The target is a DUF6673 domain-containing protein from Eubacteriales.

Target sequence: MSLFKFGNLEAEIDFTDVLFLENLEDAKQAMKEEAARVPKTGKTADIIRAQCQCYFNFFDRVIGEGAHEEMFQGKISLNACLDAADELLKFENDEATKLNGRYSEYTIQQHGNRQQRRNYNKQHGKKQNKGNVTYYRNGNR

Starting binder: SLSFRERIREFLSRQRERIKEIAKGYMYTIMYAENSAVIILRGVVVRVAVDDDGRIFIRIEPARGADDDFIREMIEKAREIAEIAAEFVEEERS

In silico complex, binder last:
Amino acid sequence: MSLFKFGNLEAEIDFTDVLFLENLEDAKQAMKEEAARVPKTGKTADIIRAQCQCYFNFFDRVIGEGAHEEMFQGKISLNACLDAADELLKFENDEATKLNGRYSEYTIQQHGNRQQRRNYNKQHGKKQNKGNVTYYRNGNR
Amino acid sequence: SLSFRERIREFLSRQRERIKEIAKGYMYTIMYAENSAVIILRGVVVRVAVDDDGRIFIRIEPARGADDDFIREMIEKAREIAEIAAEFVEEERS
Repeated sequence: MSLFKFGNLEAEIDFTDVLFLENLEDAKQAMKEEAARVPKTGKTADIIRAQCQCYFNFFDRVIGEGAHEEMFQGKISLNACLDAADELLKFENDEATKLNGRYSEYTIQQHGNRQQRRNYNKQHGKKQNKGNVTYYRNGNR
Repeated sequence: SLSFRERIREFLSRQRERIKEIAKGYMYTIMYAENSAVIILRGVVVRVAVDDDGRIFIRIEPARGADDDFIREMIEKAREIAEIAAEFVEEERS
């Protein structure tokens, strides 16, 4: 698990957990539906409060009951909500990058050969398929 | 001089495999605040917090909006996690 931080909140989240990812998708869908019901006209403060409530519900669904209170400390600000959403997106991207690095260590990779495709001349044509790709399992010899 | 948050986070990190086994098959989240940590299971919450006198307490609470039948299913898992949290209270007192 990695630690997501915003405001007074620190939460352990595993972005590679299928149960979490399914919950995240459900929360995104719920927020989309709630946002569609926010009034388009009326007092600006009322519209912003309704928009913020969509984000409060979203974070409570993703992280857990009480999360938005720790994140926002009673402040009702659309900019703060957007900042928190940006931070969650950055966290998600950082975790995906870490996962790619770990996953690629377990798969066979083209090692140093670079460009070698040495022999493509044979018509290969085409698709130039020849990859000079050498795959190794990470094992001892 | 570790804060309450740092001390309970370190404790719970040592208990991670025990908590995962209790929660097996269900998502859980651990949320940390300055004077509390909350282990959130589906339908129930285990809260470890510091009161105004500086004493650490453990409380099991239903999650907001949780279905009663689902709470009943999860309450035994929450009790097992609360027993783990009680070990933190003992470490803090010794």

No experiment stands behind the structures or binding outcomes described here; all are computed predictions.

The first step, M31R+Y32F, changed two binder strand residues. Met31 had rested against the target's Leu9, Ile63 and Ala67, while Tyr32 touched Leu3 and hydrogen-bonded to Glu10 and Glu12. Predicted binding was impaired. The variant could not be placed reliably, perhaps because a charge had entered a hydrophobic patch or a bonding hydroxyl was gone.

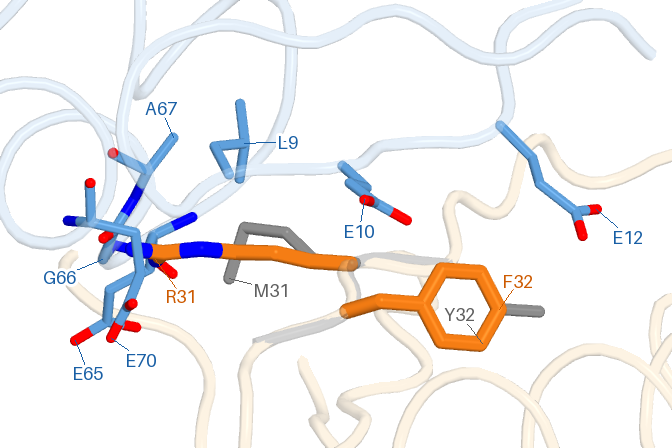
M31R+Y32F overlaid on the earlier pose near target Leu9, Glu10 and Glu12, with old side chains gray, new ones orange and target residues blue. Each close-up shows one of several predicted models, with close polar atoms joined by dashes; the discussion ignores those that don't recur across predictions.

Next came I40N+V45L. Ile40 had lain against target Gly64, and Val45 had no lasting contact. The modelled grip tightened, making this the parent sequence, the basis for further changes. In a shifted pose, Asn40 stayed by Gly64, Leu45 grazed target Glu65, and binder Ile30 settled against target Glu12. The fit may have been closer, though neither change could be credited alone.

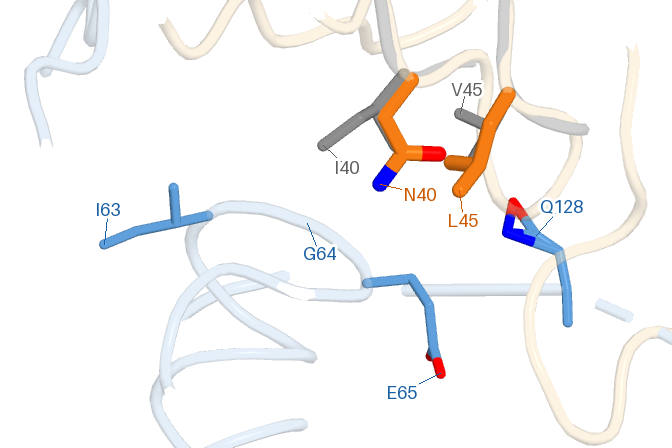
I40N+V45L near target Ile63, Gly64 and Glu65, with the old binder overlaid on the new pose.

I30W+D51H replaced that isoleucine, which also paired with Glu12 through its backbone, and an aspartate with no target contact. Introduced into the parent sequence, the pair weakened predicted binding. Trp30 kept both interactions, but the binder moved and its Arg64 lost a salt bridge to target Glu65, possibly to accommodate the bulky ring.

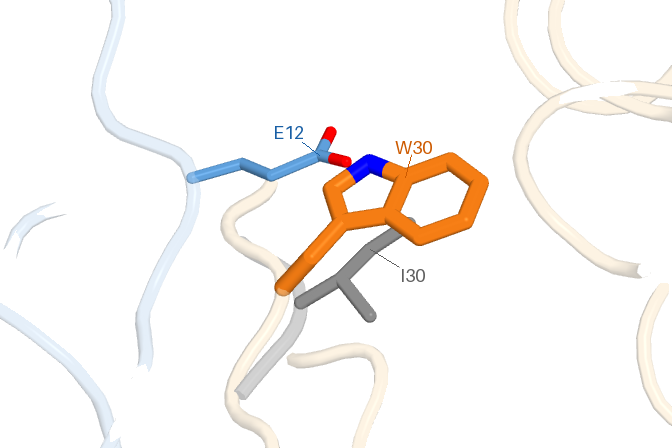
I30W beside target Glu12.

D51E+D68R altered two binder residues that made no steady contact with the target. Binding was expected to persist about unchanged. Although the pose shifted, neither replacement engaged the target, and the parent sequence stayed.

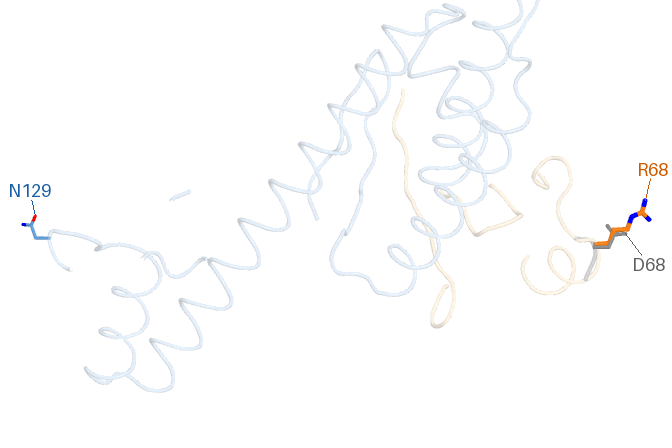
D68R with target Asn129.

In M27I+R55D+F57M, only Met27 had touched the target, at Leu19, Phe20 and Asn23. Computed binding was severely impaired, and no dependable pose emerged. Branched isoleucine may have fitted that patch poorly, or the two strand changes may have disturbed the binder's fold.

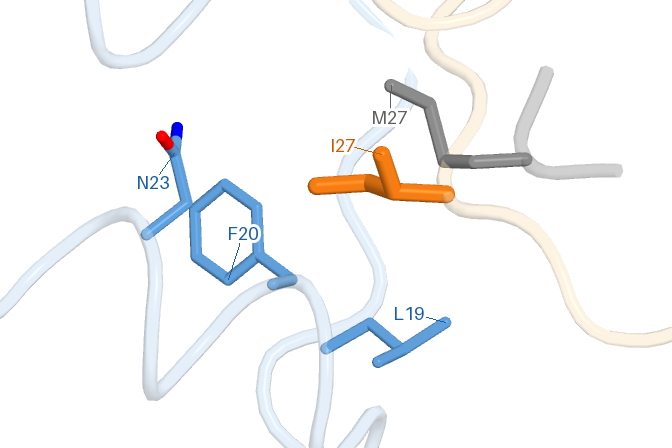
M27I near target Leu19, Phe20 and Asn23.

R5N+R42L+I58F removed Arg5, a salt-bridge partner of target Glu10, along with two residues lacking target contacts. The predicted grip loosened sharply. The binder's position became uncertain, perhaps through the lost charge pairing or through crowding by Phe58.

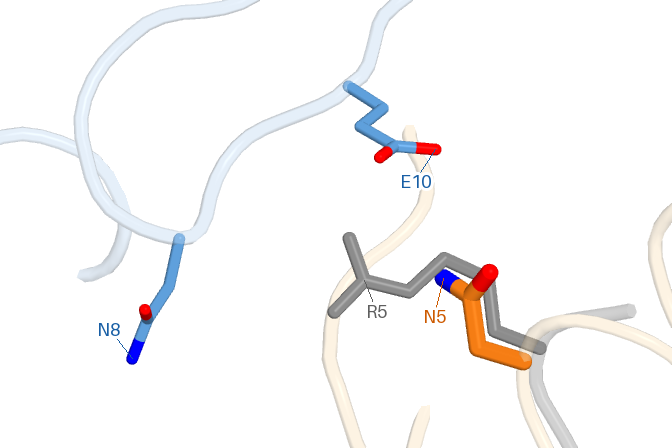
R5N near target Asn8 and Glu10.

A33P+A66H+E83F involved one contact residue, Ala33, which leaned on target Glu70. Modelled binding was weakened. Pro33 still met Glu70 and the other two stayed clear, but the pose shifted, costing binder Ile30 its side-chain contact with Glu12 and binder Arg64 its bridge to Glu65. Proline may have distorted the strand lying along the target.

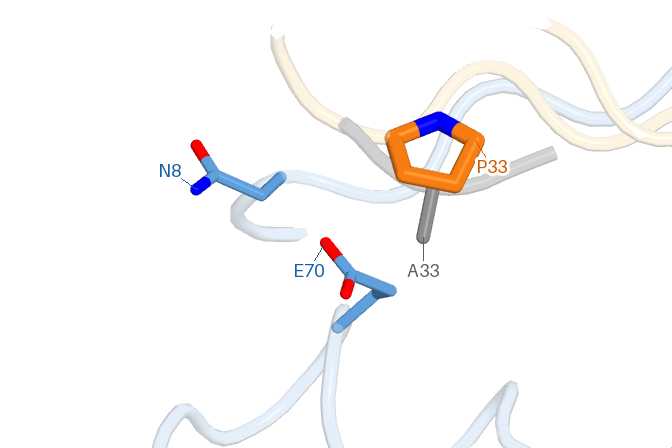
A33P with target Asn8 and Glu70.

G65F added a side chain at a binder loop position with no steady target contact. The interaction was predicted to strengthen, and the change was kept. Phe65 lay across target Asn57, Asp60 and Arg61, probably covering unused helix surface. As the pose adjusted, binder Thr29 traded its packing against Ile63 for Phe20, Met31 reached Gly64, and Asn40 hydrogen-bonded to the backbone of Ile63.

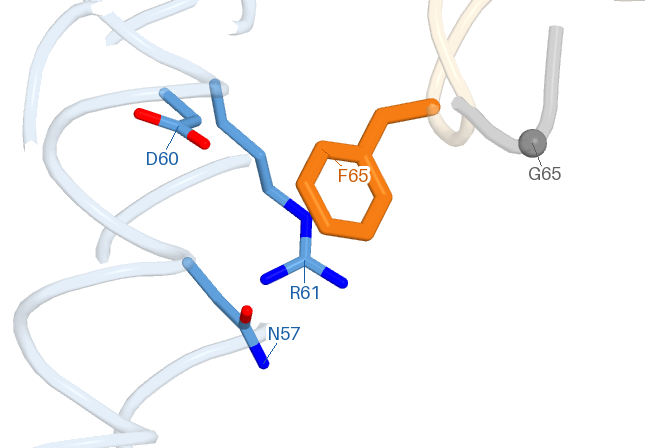
G65F against target Asn57, Asp60 and Arg61, with the old binder overlaid on the new pose.

M27Y+Y32H+F65Y revisited three contact sites: Met27 by target Leu19, Phe20 and Asn23, Tyr32 by Glu10 and Glu12, and Phe65 on the helix. Predicted binding improved, giving a new parent sequence. Tyr27 retained its neighbours and added a hydrogen bond to Asn23, His32 preserved the tyrosine's interactions, and Tyr65 bonded to Asn57 while leaving Asp60. Binder Met31 lost a contact with target Ala11. The added hydrogen bonds plausibly helped.

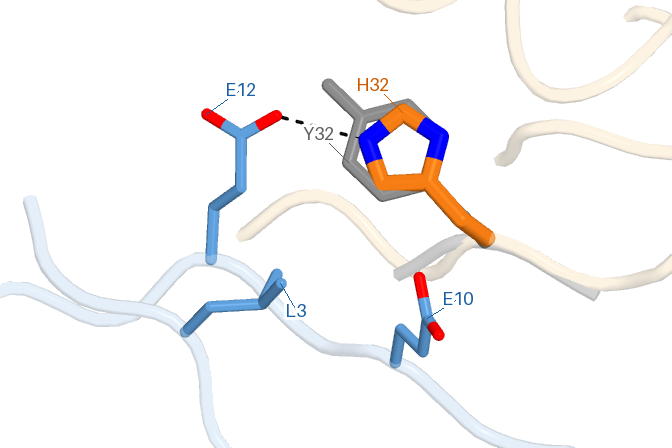
Y32H with target Leu3, Glu10 and Glu12.

Y26W+M31W enlarged Tyr26, which brushed target Asp17 and Leu19, and Met31, nestled among Leu9, Ile63, Gly64 and Ala67. The computed grip loosened greatly. Trp26 only skimmed Leu19. Trp31 spread to Ala11, Gly66 and Glu70, but binder His32 lost its packing with Glu10 and its bond to Glu12, and Tyr28 left target Met1. The large ring at 31 may have displaced the strand.

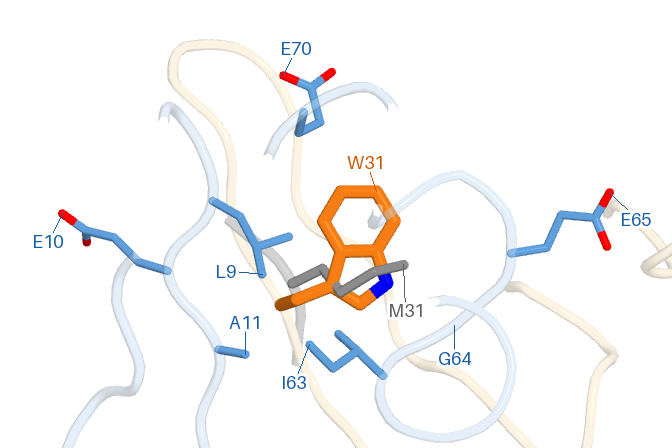
M31W among target Leu9, Ala11, Ile63 and Glu70.

M31F+L45H+R47K changed the same methionine, plus Leu45, which rested on target Glu65, and Arg47, which just reached it. Predicted binding was weakened. Phe31 added Ala11, His45 and binder Tyr65 bonded to the target backbone, and Lys47 made no contact. Yet binder His32 lost its side-chain hold on Glu10 and Glu12, again suggesting that a ring at 31 unsettled its neighbour.

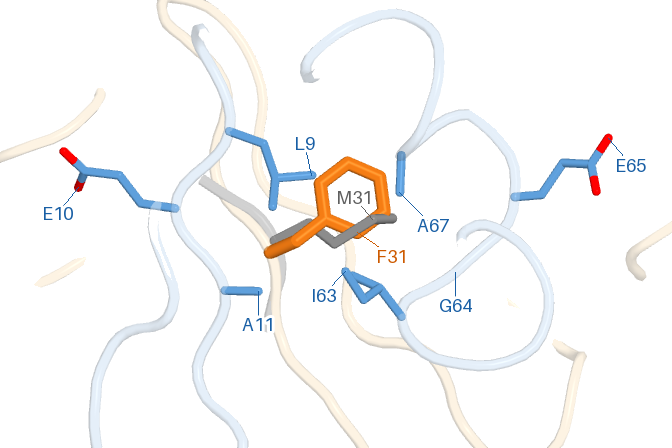
M31F among target Leu9, Ala11, Ile63 and Ala67.

H32Y+E34P+Y65F reversed two earlier changes, at His32 beside target Glu10 and Glu12 and Tyr65 beside Asn57 and Arg61, and replaced Glu34, which grazed Asn8. Binding was expected to strengthen, and all three were carried forward. Tyr32 matched the histidine's contacts, Phe65 gave up the Asn57 hydrogen bond, and Pro34 sat against Asn8. Binder Arg5 lost its bridge to Glu10, and Tyr28 its contact with Met1. Proline may have stiffened the loop while removing a negative charge near an acidic surface.

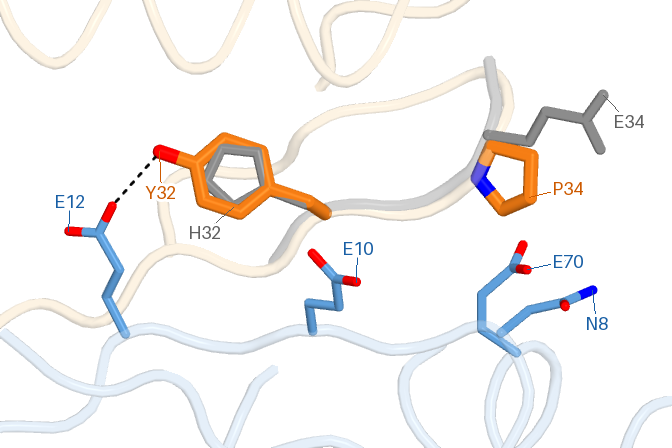
H32Y+E34P near target Asn8, Glu10 and Glu12.

R9E+I30V+Y32L altered Arg9, which touched target Leu3 and formed a salt bridge with Glu10, and both strand residues holding Glu12. Modelled binding was badly impaired. Val30 kept its contacts and binder Arg5 regained its bridge, but Glu9 now faced the like charge of Glu10, and Leu32 let go of Glu12. Repulsion and the missing hydrogen bond were both likely contributors.

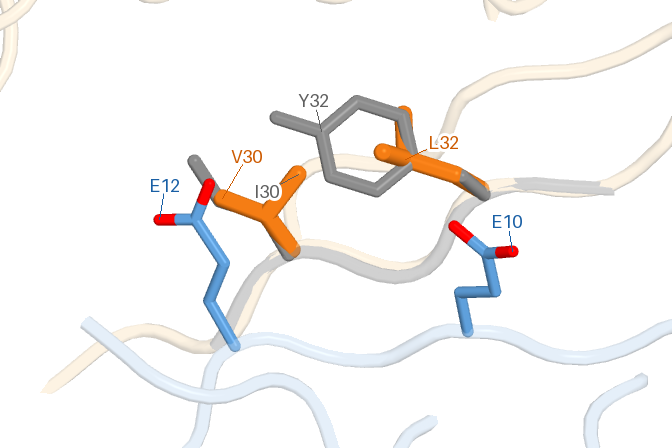
I30V+Y32L beside target Glu10 and Glu12.

P62I+A63G replaced Pro62, which had no steady target contact, and Ala63, which touched target Glu65. The predicted grip tightened, and this became the parent sequence. Ile62 stayed clear and Gly63 made only glancing contact, but binder Arg64 gained a backbone hydrogen bond to Glu65, Phe65 recovered Asp60, and Arg5 bridged to Glu10. A more flexible backbone may have let the loop settle.

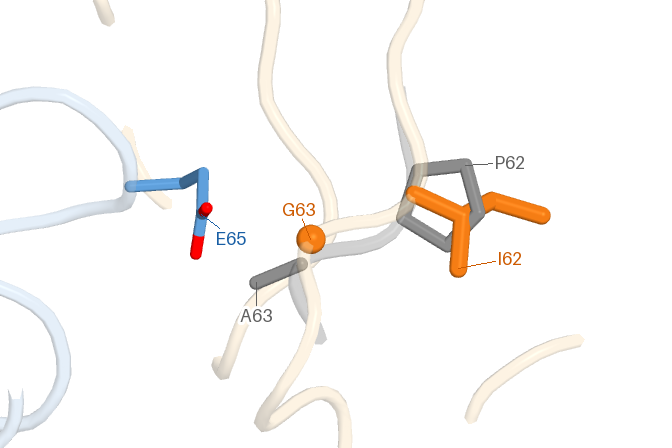
P62I+A63G near target Glu65.

E17S changed a binder helix residue that did not engage the target. Predicted binding was left essentially unchanged. Serine made no contact either, and the change was not kept.

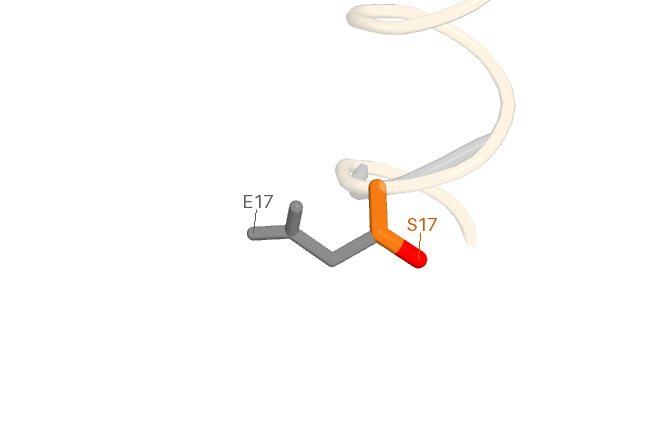
E17S, with no target residue near enough to draw.

R16S+E17S+M31I repeated that change while replacing Arg16, salt-bridged to target Glu12, and Met31 in its hydrophobic patch. Binding was expected to weaken. The pose shifted, neither serine touched the target, and Ile31 kept Leu9, Ile63 and Gly64 but missed Ala67. Since E17S alone had been neutral, the lost bridge or the shorter side chain at 31 was probably responsible.

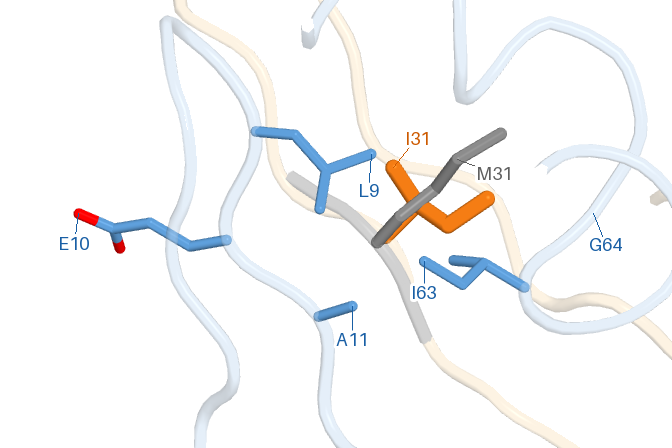
M31I near target Leu9, Ile63 and Gly64, with the old binder overlaid on the new pose.

The best design carried M27Y+E34P+I40N+V45L+P62I+A63G+G65F. It was predicted to bind far better than the start, with a confidently modelled interface.

Final binder: SLSFRERIREFLSRQRERIKEIAKGYYYTIMYAPNSAVINLRGVLVRVAVDDDGRIFIRIEIGRFADDDFIREMIEKAREIAEIAAEFVEEERS

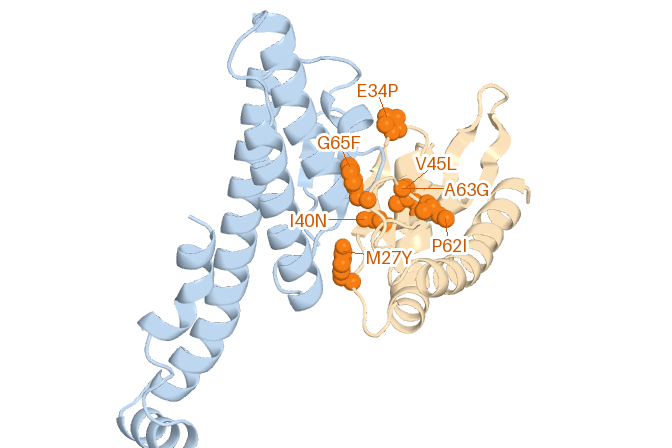
The final complex, with the target pale blue, the binder pale orange and side chains differing from the start as orange spheres.

Against this target, the predictions favor a binder strand whose residues 30 and 32 pair with the backbone of target Glu12 and Glu10, with tyrosine or histidine at 32 also bonding to the Glu12 side chain. They favor arginines at binder positions 5, 9 and 16 to meet those glutamates, and at 64 to meet Asp60 and Glu65. Flexible methionine at 31 suited the patch around target Leu9, Ile63 and Ala67, tyrosine at 27 suited Leu19, Phe20 and Asn23, and asparagine at 40 bonded to the Ile63 backbone. An aromatic ring at 65, covering Asn57 and Arg61, was the only gain traced to a single change, and it appeared to benefit from a flexible loop before it.

The predictions argue against losing those arginines, placing an acid near target Glu10, or putting tryptophan at binder position 30, leucine at 32 or proline at 33. Charged, aromatic and branched replacements for Met31 also fared poorly. Each of these was tested alongside other changes, so the individual blame remains an inference.